Biochemist: The target is the bacterial putative regulatory protein J6B35_06310: MKLVNIGFGNLINADRVVAVISPESAPAKRMIQECKERAQLIDATHGRKTKGVIITDSDNVVLSFLTAEQLLARFNDQKGGQGFGFEE

The starting nanobody is: EVQLQASGGGFVQPGGSLRLSCAASGYTSSSYIMGWFRQAPGKEREFVSAIISIGGAYTYYADSVKGRFTISRDNSKNTVYLQMNSLRAEDTATYYCAPVLFLSDSGSGGGVLYWGQGTQVTVSS

Predicted starting complex, target first:
């Protein structure tokens, strides 16, 4: 089990993370609202602006004040650099 | 370990349509974000489309394909589709499917390092 701080000392098991996405796109905003309505949203922002969205393998979505890029970097450090690839 | 196989490519005239399929094996509930990428000769691989499946379906498209391509998923068959309409010469590329691990504000996406063999789409006048 590899725990990663996603802001304010909130820890998440990196092995349960499927992806990280930015909250600013229209589909992301719709997903966040609908997950909230379905009680599948975990808000770890402590009232700060959401800058990153973590998708887990338990159908829960976790909000963080860290950007998707910052989260990706932290999760890649825990997975030894072979987990999350990014190509543009 | 997830294995993804893209199929359904071919030759088509401009304005035509193709439907690509991406079948997954060895995958169960953890394929929440699946996507399509393409690489034209001499160019970098680029993001085309993604679908997030969490209670509902949430779709992403690169600006160059919005309104022409539609991504969908059949959860009963664990298959992702890309319906490509109004095809243009610029859509000529090898198309790959892969899990999407990252999506930016601009719709840029990243996936796993092994993309497998893609399926060739050629749009020729």
């Amino acid at each position: 089990m590899k725990l990663v701080n996603i802001g304010f000392g909130n820890l998440i098991n990196a092995d349960r993370v499927v992806a990280v996405i930015s909250p600013e796109s229209a589909p992301a905003k719709r997903m966040i609202q609908e997950c909230k309505e379905r009680a599948q949203l975990i808000d770890a922002t402590h009232g700060r602006k959401t800058k990153g969205v973590i998708i887990t393998d338990s159908d829960n979505v976790v909000l963080s004040f860290l950007t998707a890029e910052q989260l990706l970097a932290r999760f890649n450090d825990q997975k030894g650099g072979q987990g999350f690839g990014f190509e543009e | 370990e997830v294995q993804l196989q893209a199929s359904g490519g071919g030759f088509v005239q401009p304005g035509g349509s193709l439907r690509l399929s991406c079948a997954a094996s060895g995958y169960t509930s953890s394929s929440y974000i699946m996507g399509w990428f393409r690489q034209a000769p001499g160019k970098e691989r680029e993001f085309v489309s993604a679908i997030i499946s969490i209670g509902g379906a949430y779709t992403y498209y690169a600006d160059s394909v919005k309104g022409r391509f539609t991504i969908s998923r059949d959860n009963s068959k664990n298959t992702v589709y890309l319906q490509m309409n109004s095809l243009r010469a610029e859509d000529t590329a090898t198309y790959y499917c892969a899990p999407v691990l990252f999506l930016s504000d601009s719709g840029s996406g990243g996936g796993v390092l092994y993309w497998g063999q893609g399926t060739q789409v050629t749009v020729s006048s």

Structural biologist: Every structure here, and every gain, loss or lack of change in binding, is a computational estimate rather than a measurement.

Biochemist: Numbering each chain sequentially, give a verdict on the binder substitutions I33P and F102R: tighter, looser, or the same?

Structural biologist: Looser, by prediction. In CDR1, I33 rests against target A19 and I55, while proline reaches only A19, and neighbouring binder Y32 loses target D57. In CDR3, R102 trades target A68 for V20 and keeps E69 and L72. Poorer nonpolar packing at either site could be responsible. The starting design remains the reference, the best so far, on which each step builds.

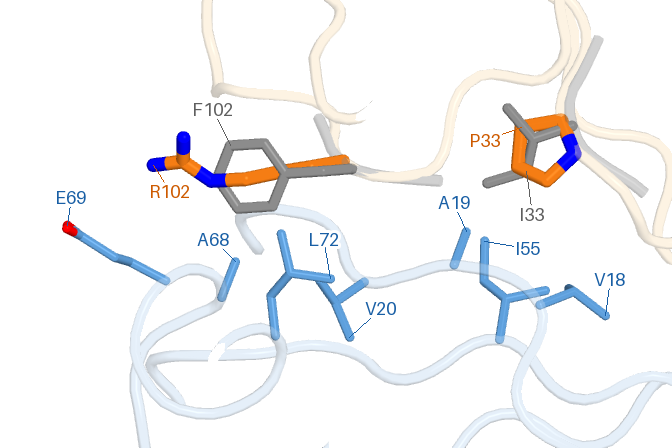
I33P and F102R near target A19, I55, A68 and L72, with old side chains gray, new ones orange and target residues blue. Here and below, any dashes link polar atoms that lie close in one sampled model; the text counts only contacts that most of the models share.

Biochemist: How does binding shift, if at all, with L103Y?

Structural biologist: It is predicted to shift far downward. L103 in CDR3 forms backbone hydrogen bonds with target V20 and S22 and lies against I21. With tyrosine, the binder has no reliable placement. The larger ring may not fit where the two backbones pair.

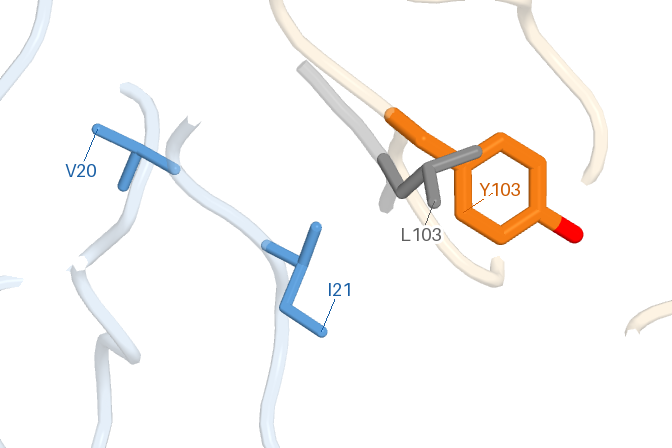
L103Y beside target V20 and I21.

Biochemist: What do G55E and L101V do to the strength of the complex?

Structural biologist: They weaken it greatly in the model. G55 in CDR2 only grazes target R38, whereas L101 in CDR3 pairs with the backbone of target V20 and contacts F84. The variant's pose is uncertain, so I can't assign blame to either substitution.

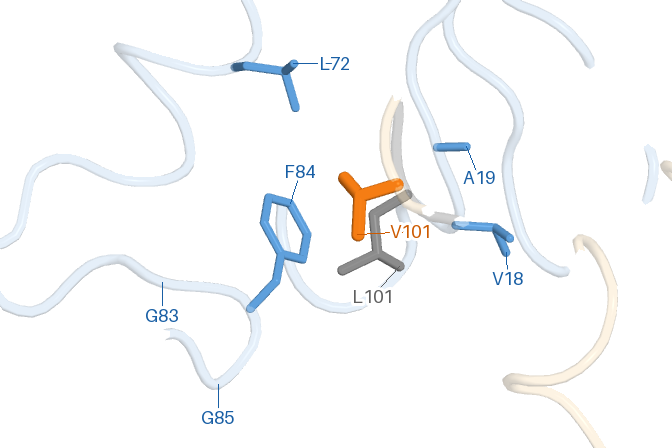
L101V near target V18, A19 and F84.

Biochemist: Before I put G111K on the order sheet, does it hurt binding?

Structural biologist: No, it is predicted to help, and it becomes the reference. This CDR3 glycine has a backbone hydrogen bond with target G85; lysine instead leans on L72 in a target helix. Binder D105 also loses its hydrogen bond to target S22. Packing by lysine's long hydrocarbon stem may outweigh those losses.

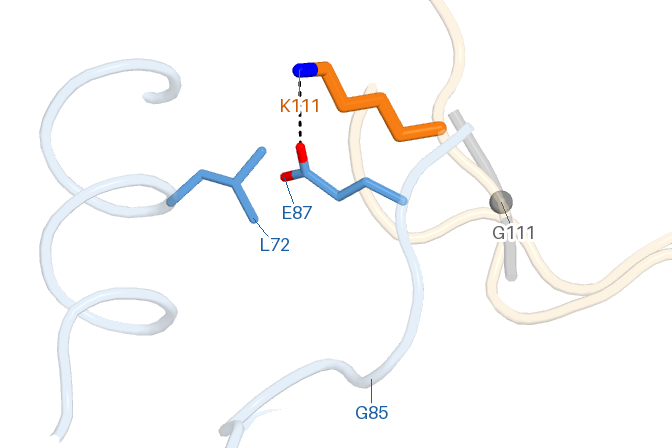
G111K with target L72, G85 and E87.

Biochemist: In which direction do Y58I and V100E push binding?

Structural biologist: Steeply downward, as computed, with no dependable pose. Y58 in CDR2 covers target R30, M31 and E34 and hydrogen-bonds to E34, which isoleucine's side chain cannot do. V100 in CDR3 sits near nonpolar target V18 and A19, where a charge may be unwelcome. Either could matter.

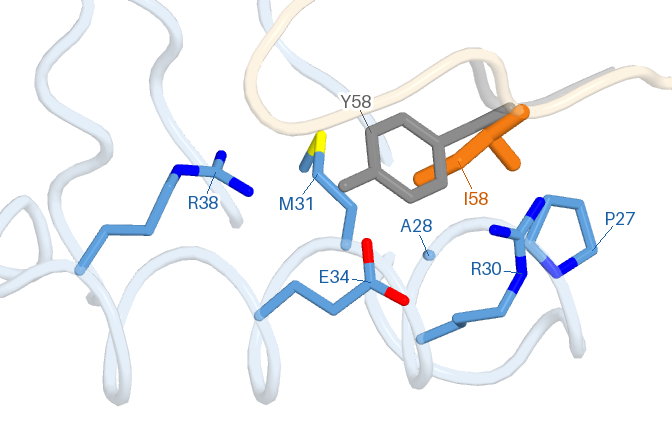
Y58I laid onto the reference pose, near target R30, M31 and E34.

Biochemist: What do Y58E, L103S and S104T do to affinity?

Structural biologist: They lower predicted affinity sharply, leaving the placement unresolved. The binder gives up both the ring against target M31 and the leucine against I21 for polar side chains. Those seem likelier causes than changing binder S104, which merely brushes target S22.

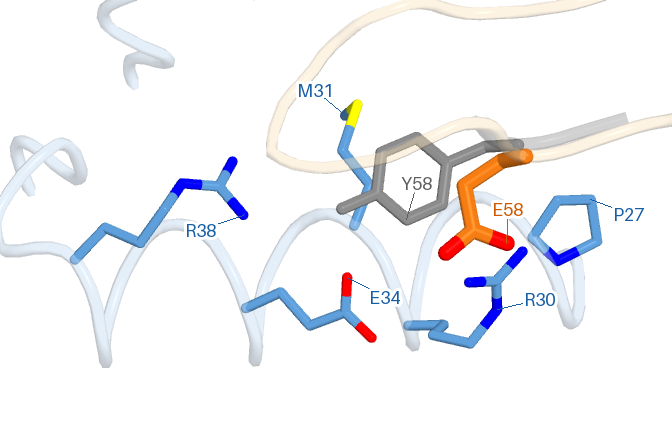
Y58E overlaid on the reference pose, with target R30, M31, E34 and R38.

Biochemist: Your verdict on S31T with Y32R: tighter, looser, or the same?

Structural biologist: Tighter in the prediction, and both are carried forward. In the current reference, binder Y32 packs only against target V18. Arginine lies along target D57 and D59, hydrogen-bonds to the D57 backbone and forms a salt bridge with D59. Position 31 goes from marginal contacts to none that persist. A positive charge plausibly suits this acidic loop, though the pair isn't separated.

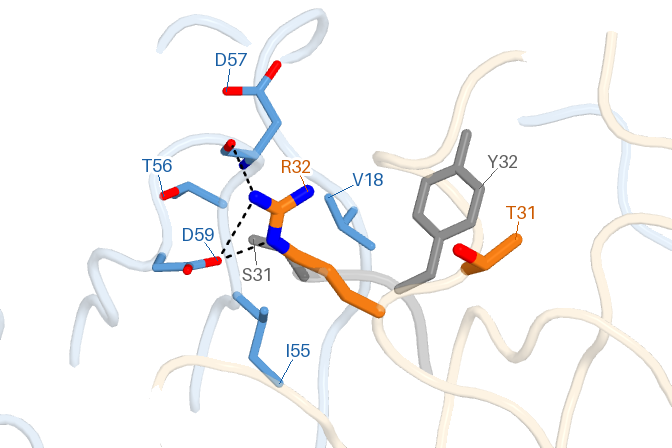
S31T and Y32R near target V18, D57 and D59.

Biochemist: Can you tell me how binding shifts with I33V, V100I and G110S?

Structural biologist: Modelled binding shifts upward, making this the reference. V33 keeps target A19 and I55 and adds I21, all nonpolar strand residues. I100 stays peripheral, and S110 has no lasting contact where glycine skimmed target E88. Binder R32 gains target S58 and binder I54 gains V61, although some packing elsewhere disappears. The loops may settle better, but no single substitution earns the credit.

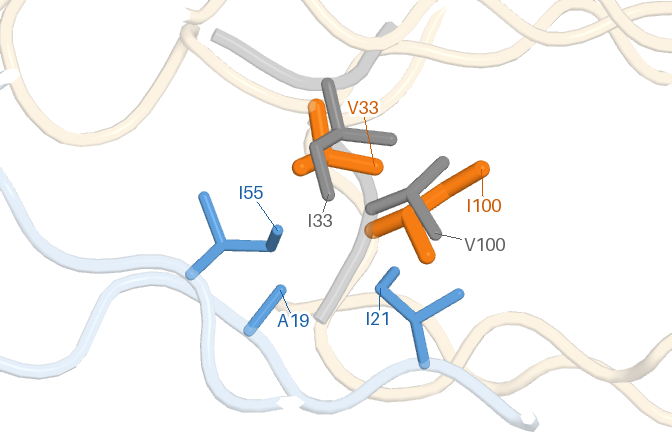
I33V and V100I with target A19, I21 and I55.

Biochemist: What do S29T, V33H and I54G do to the complex?

Structural biologist: They are predicted to weaken it severely, and no trustworthy pose emerges. Binder S29 is marginal, but histidine puts a polar ring where V33 meets the nonpolar strands. Glycine removes the CDR2 side chain touching target M31, D59 and V61. Either of those changes could be costly.

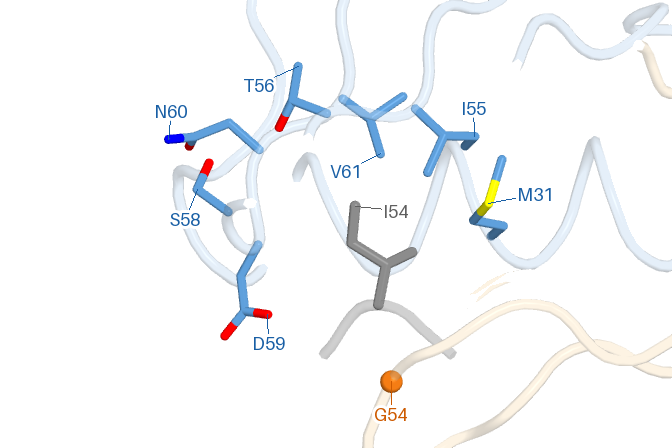
I54G laid onto the reference pose, near target M31, D59 and V61.

Biochemist: Before I order L103Y with S104K, does that hurt binding?

Structural biologist: Yes, predicted binding suffers badly. Y103 touches target V20 and L72 but loses I21 and the backbone bonds to V20 and S22. Binder F102 takes over the V20 bond and I21 packing, suggesting that the loop slips in register. K104 swaps a faint touch on target S22 for a salt bridge with E69, which doesn't rescue the design.

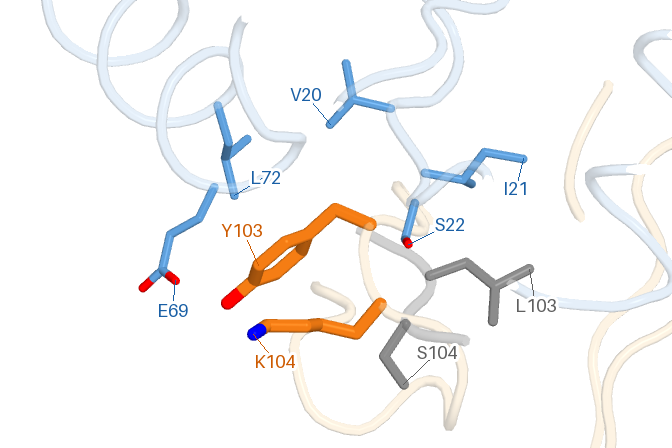
L103Y and S104K with target V20, I21, S22, E69 and L72.

Biochemist: Which way do G56N and K111V push binding?

Structural biologist: Nowhere much; the prediction stays put, and so does the reference. Binder G56 hardly reaches target R38, while asparagine hydrogen-bonds to E34. V111 packs against target L72, which lysine by now only grazes. The binder loses contacts with target S58 and V61, perhaps cancelling those gains.

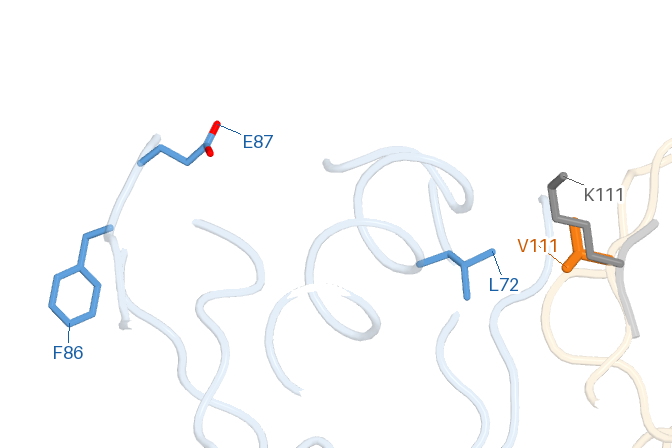
K111V near target L72, F86 and E87.

Biochemist: What do L103T and L113N do to affinity?

Structural biologist: They lower computed affinity greatly, and the pose moves. T103 loses leucine's backbone bonds and its packing against target I21, and binder L101 also loses its bond to target V20. Binder L113 has only a faint contact with target G85 to lose, so disrupted backbone pairing is the likelier explanation.

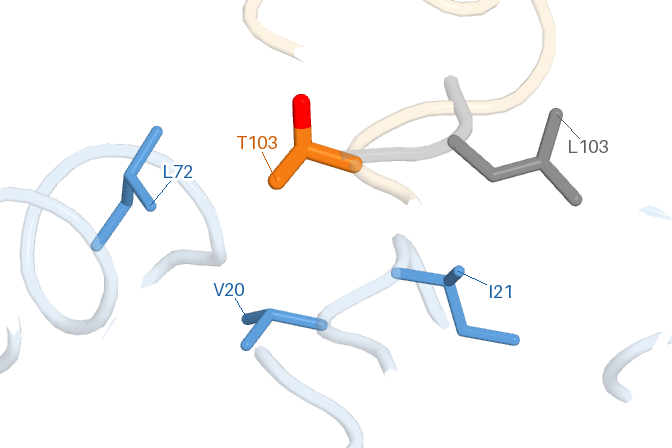
L103T beside target V20, I21 and L72.

Biochemist: And V33Y, A57S and K111Y: tighter, looser, or the same?

Structural biologist: Much looser, as modelled. Y33 leaves target A19 and I21 for V18 and a hydrogen bond to D59, keeping I55. S57 retains the backbone bond to target R30, and Y111 engages target L72, G83 and N76. Yet the binder shifts, and its R32 loses target D57 and S58. Bulk at position 33 may displace CDR1.

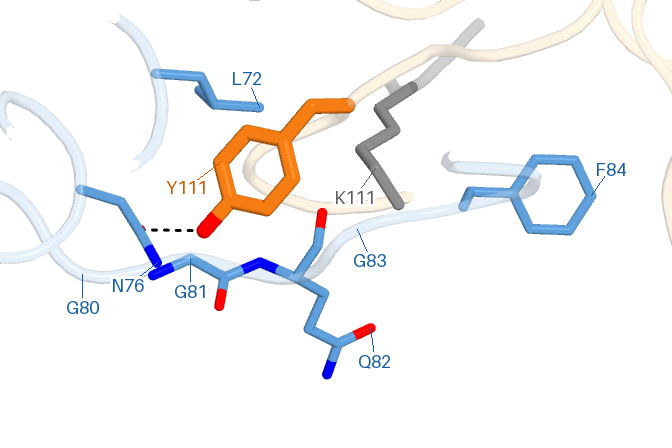
K111Y with target L72, N76 and G83.

Biochemist: How does binding shift, if at all, with G56P and L103D?

Structural biologist: Far downward in the prediction, without a credible pose. Aspartate puts a charge where leucine meets target I21, probably a poor exchange. Proline could also distort CDR2 near target R38.

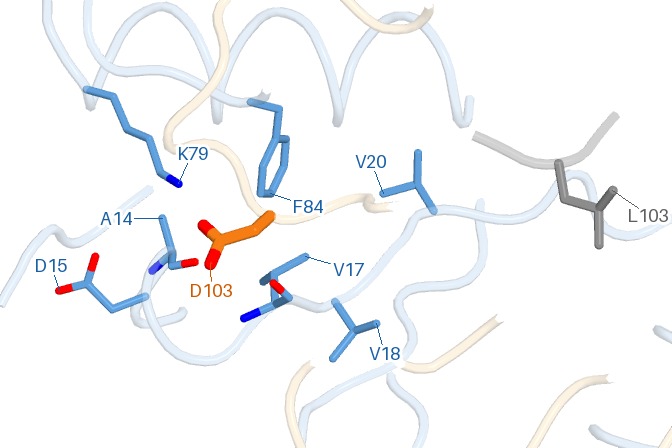
L103D overlaid on the reference pose, with target V18, V20 and F84.

Biochemist: What does Y27H do to the strength of the complex?

Structural biologist: Nothing notable is predicted, and it isn't kept. This CDR1 tyrosine scarcely meets target D57, and histidine makes no stable contact, so there seems little to gain or lose.

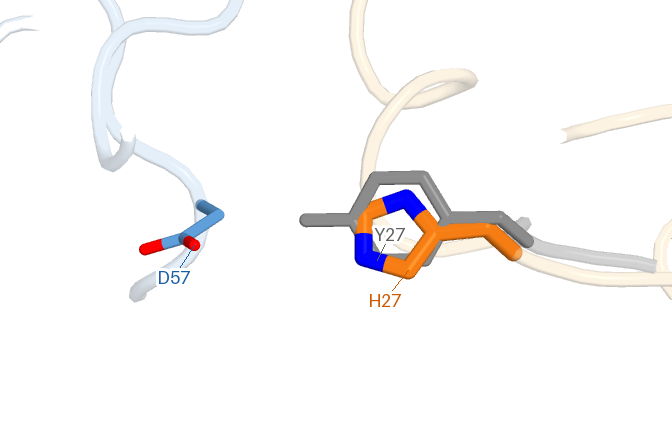
Y27H near target D57.

Biochemist: Before F102L goes on the order sheet, does it hurt binding?

Structural biologist: No, it is computed to be essentially neutral, so the reference stands. Leucine keeps phenylalanine's contacts with target V20, A68 and E69 and adds L72. This patch apparently accepts a sizeable nonpolar side chain without needing a ring.

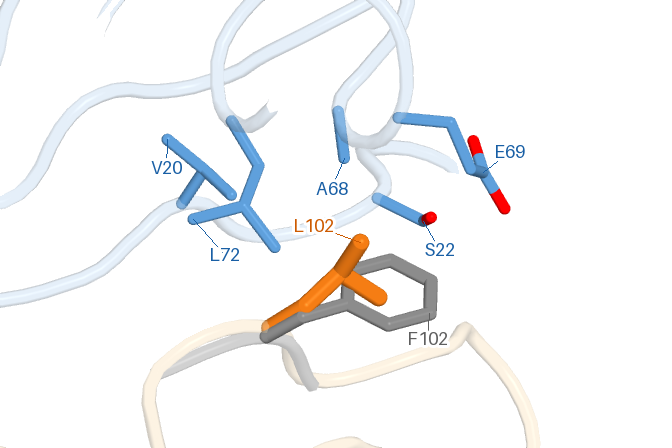
F102L with target V20, A68, E69 and L72.

Biochemist: In which direction does I100M push binding?

Structural biologist: Downward, by prediction. Both side chains only skim target V18 and A19, so direct contacts don't explain it. Binder R32 loses target S58 and binder I54 loses V61, but those losses also accompany the neutral G56N and K111V step.

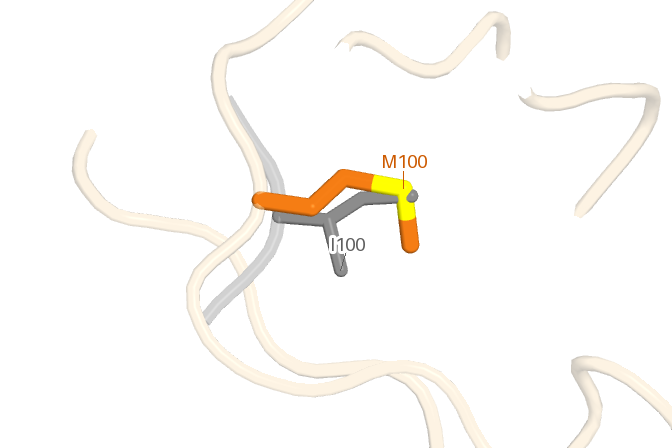
I100M, with no target residue close enough to draw.

Biochemist: What do F102G and K111G do to affinity?

Structural biologist: They lower expected affinity. G102 gives up packing against target V20, A68 and E69, while position 111 trades light contacts around target L72 for others at G83 and G85. Lost packing and a floppier CDR3 may both contribute, and K111G reverses an earlier gain.

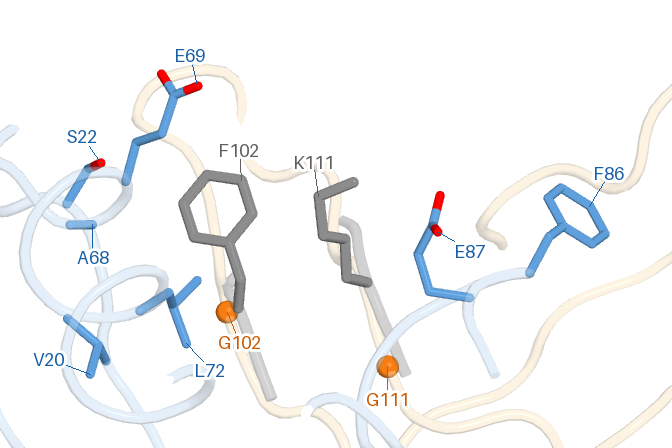
F102G and K111G near target V20, A68, E69 and L72.

Biochemist: Give a verdict on G55M, Y58L and F102T: tighter, looser, or the same?

Structural biologist: Far looser in the model, with a different pose. M55 reaches target M31, C35, R38 and Q40, where glycine makes almost no contact. But L58 touches only target P27 and M31, losing the hydrogen bonds to E34 and R38, and T102 holds only target L72. The new packing apparently cannot replace what the two rings provide.

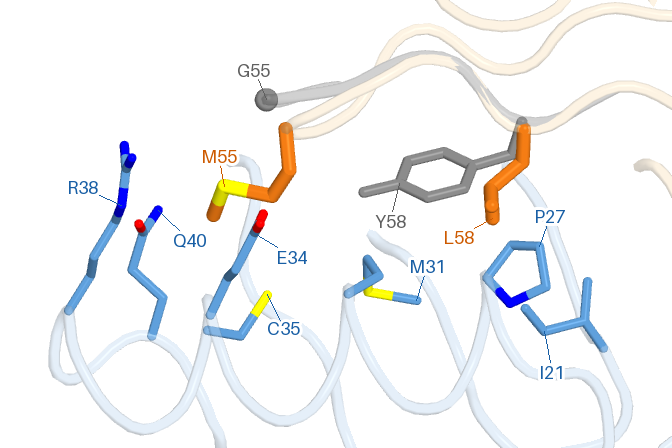
Y58L and G55M near target M31, E34, C35 and R38, with the old binder laid onto the new pose.

Biochemist: Which design is best overall?

Structural biologist: The one carrying S31T, Y32R, I33V, V100I, G110S and G111K. It is predicted to bind far better than the start, with a confidently modelled interface: EVQLQASGGGFVQPGGSLRLSCAASGYTSSTRVMGWFRQAPGKEREFVSAIISIGGAYTYYADSVKGRFTISRDNSKNTVYLQMNSLRAEDTATYYCAPILFLSDSGSGSKVLYWGQGTQVTVSS

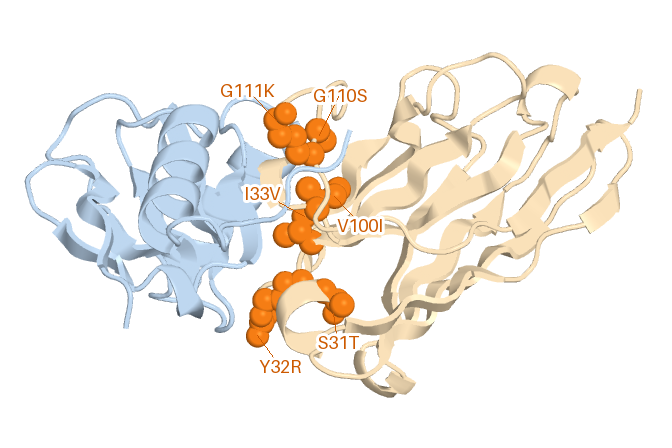
The whole final complex, with the target pale blue, the binder pale orange and side chains that differ from the start as orange spheres.

Biochemist: So what does this target want from a binder?

Structural biologist: The predictions favor a CDR3 whose L101 and L103 pair with the target backbone at V20 and S22. Leucine at 103 fits against target I21, and every variant replacing it fares far worse, although only tyrosine is tried alone. Binder position 102 takes phenylalanine or leucine against target V20, A68 and E69. At binder 111, lysine beats glycine, and valine appears tolerable.

In CDR1, they favor arginine at 32 facing the acidic target loop from D57 to D59, and a compact nonpolar residue at 33 against target A19, I21 and I55. In CDR2, they favor keeping nonpolar I52 and I54 against target M31, and Y58 for its packing and hydrogen bonds along that helix. These preferences rest on modelled contacts and combined substitutions, so they are less certain.

They argue against proline or large rings at binder 33, methionine at 100, and stripping down the side chains at 54, 58 or 102. An added salt bridge or hydrogen bond is not expected to pay off if the central backbone pairing or the overall pose is disturbed.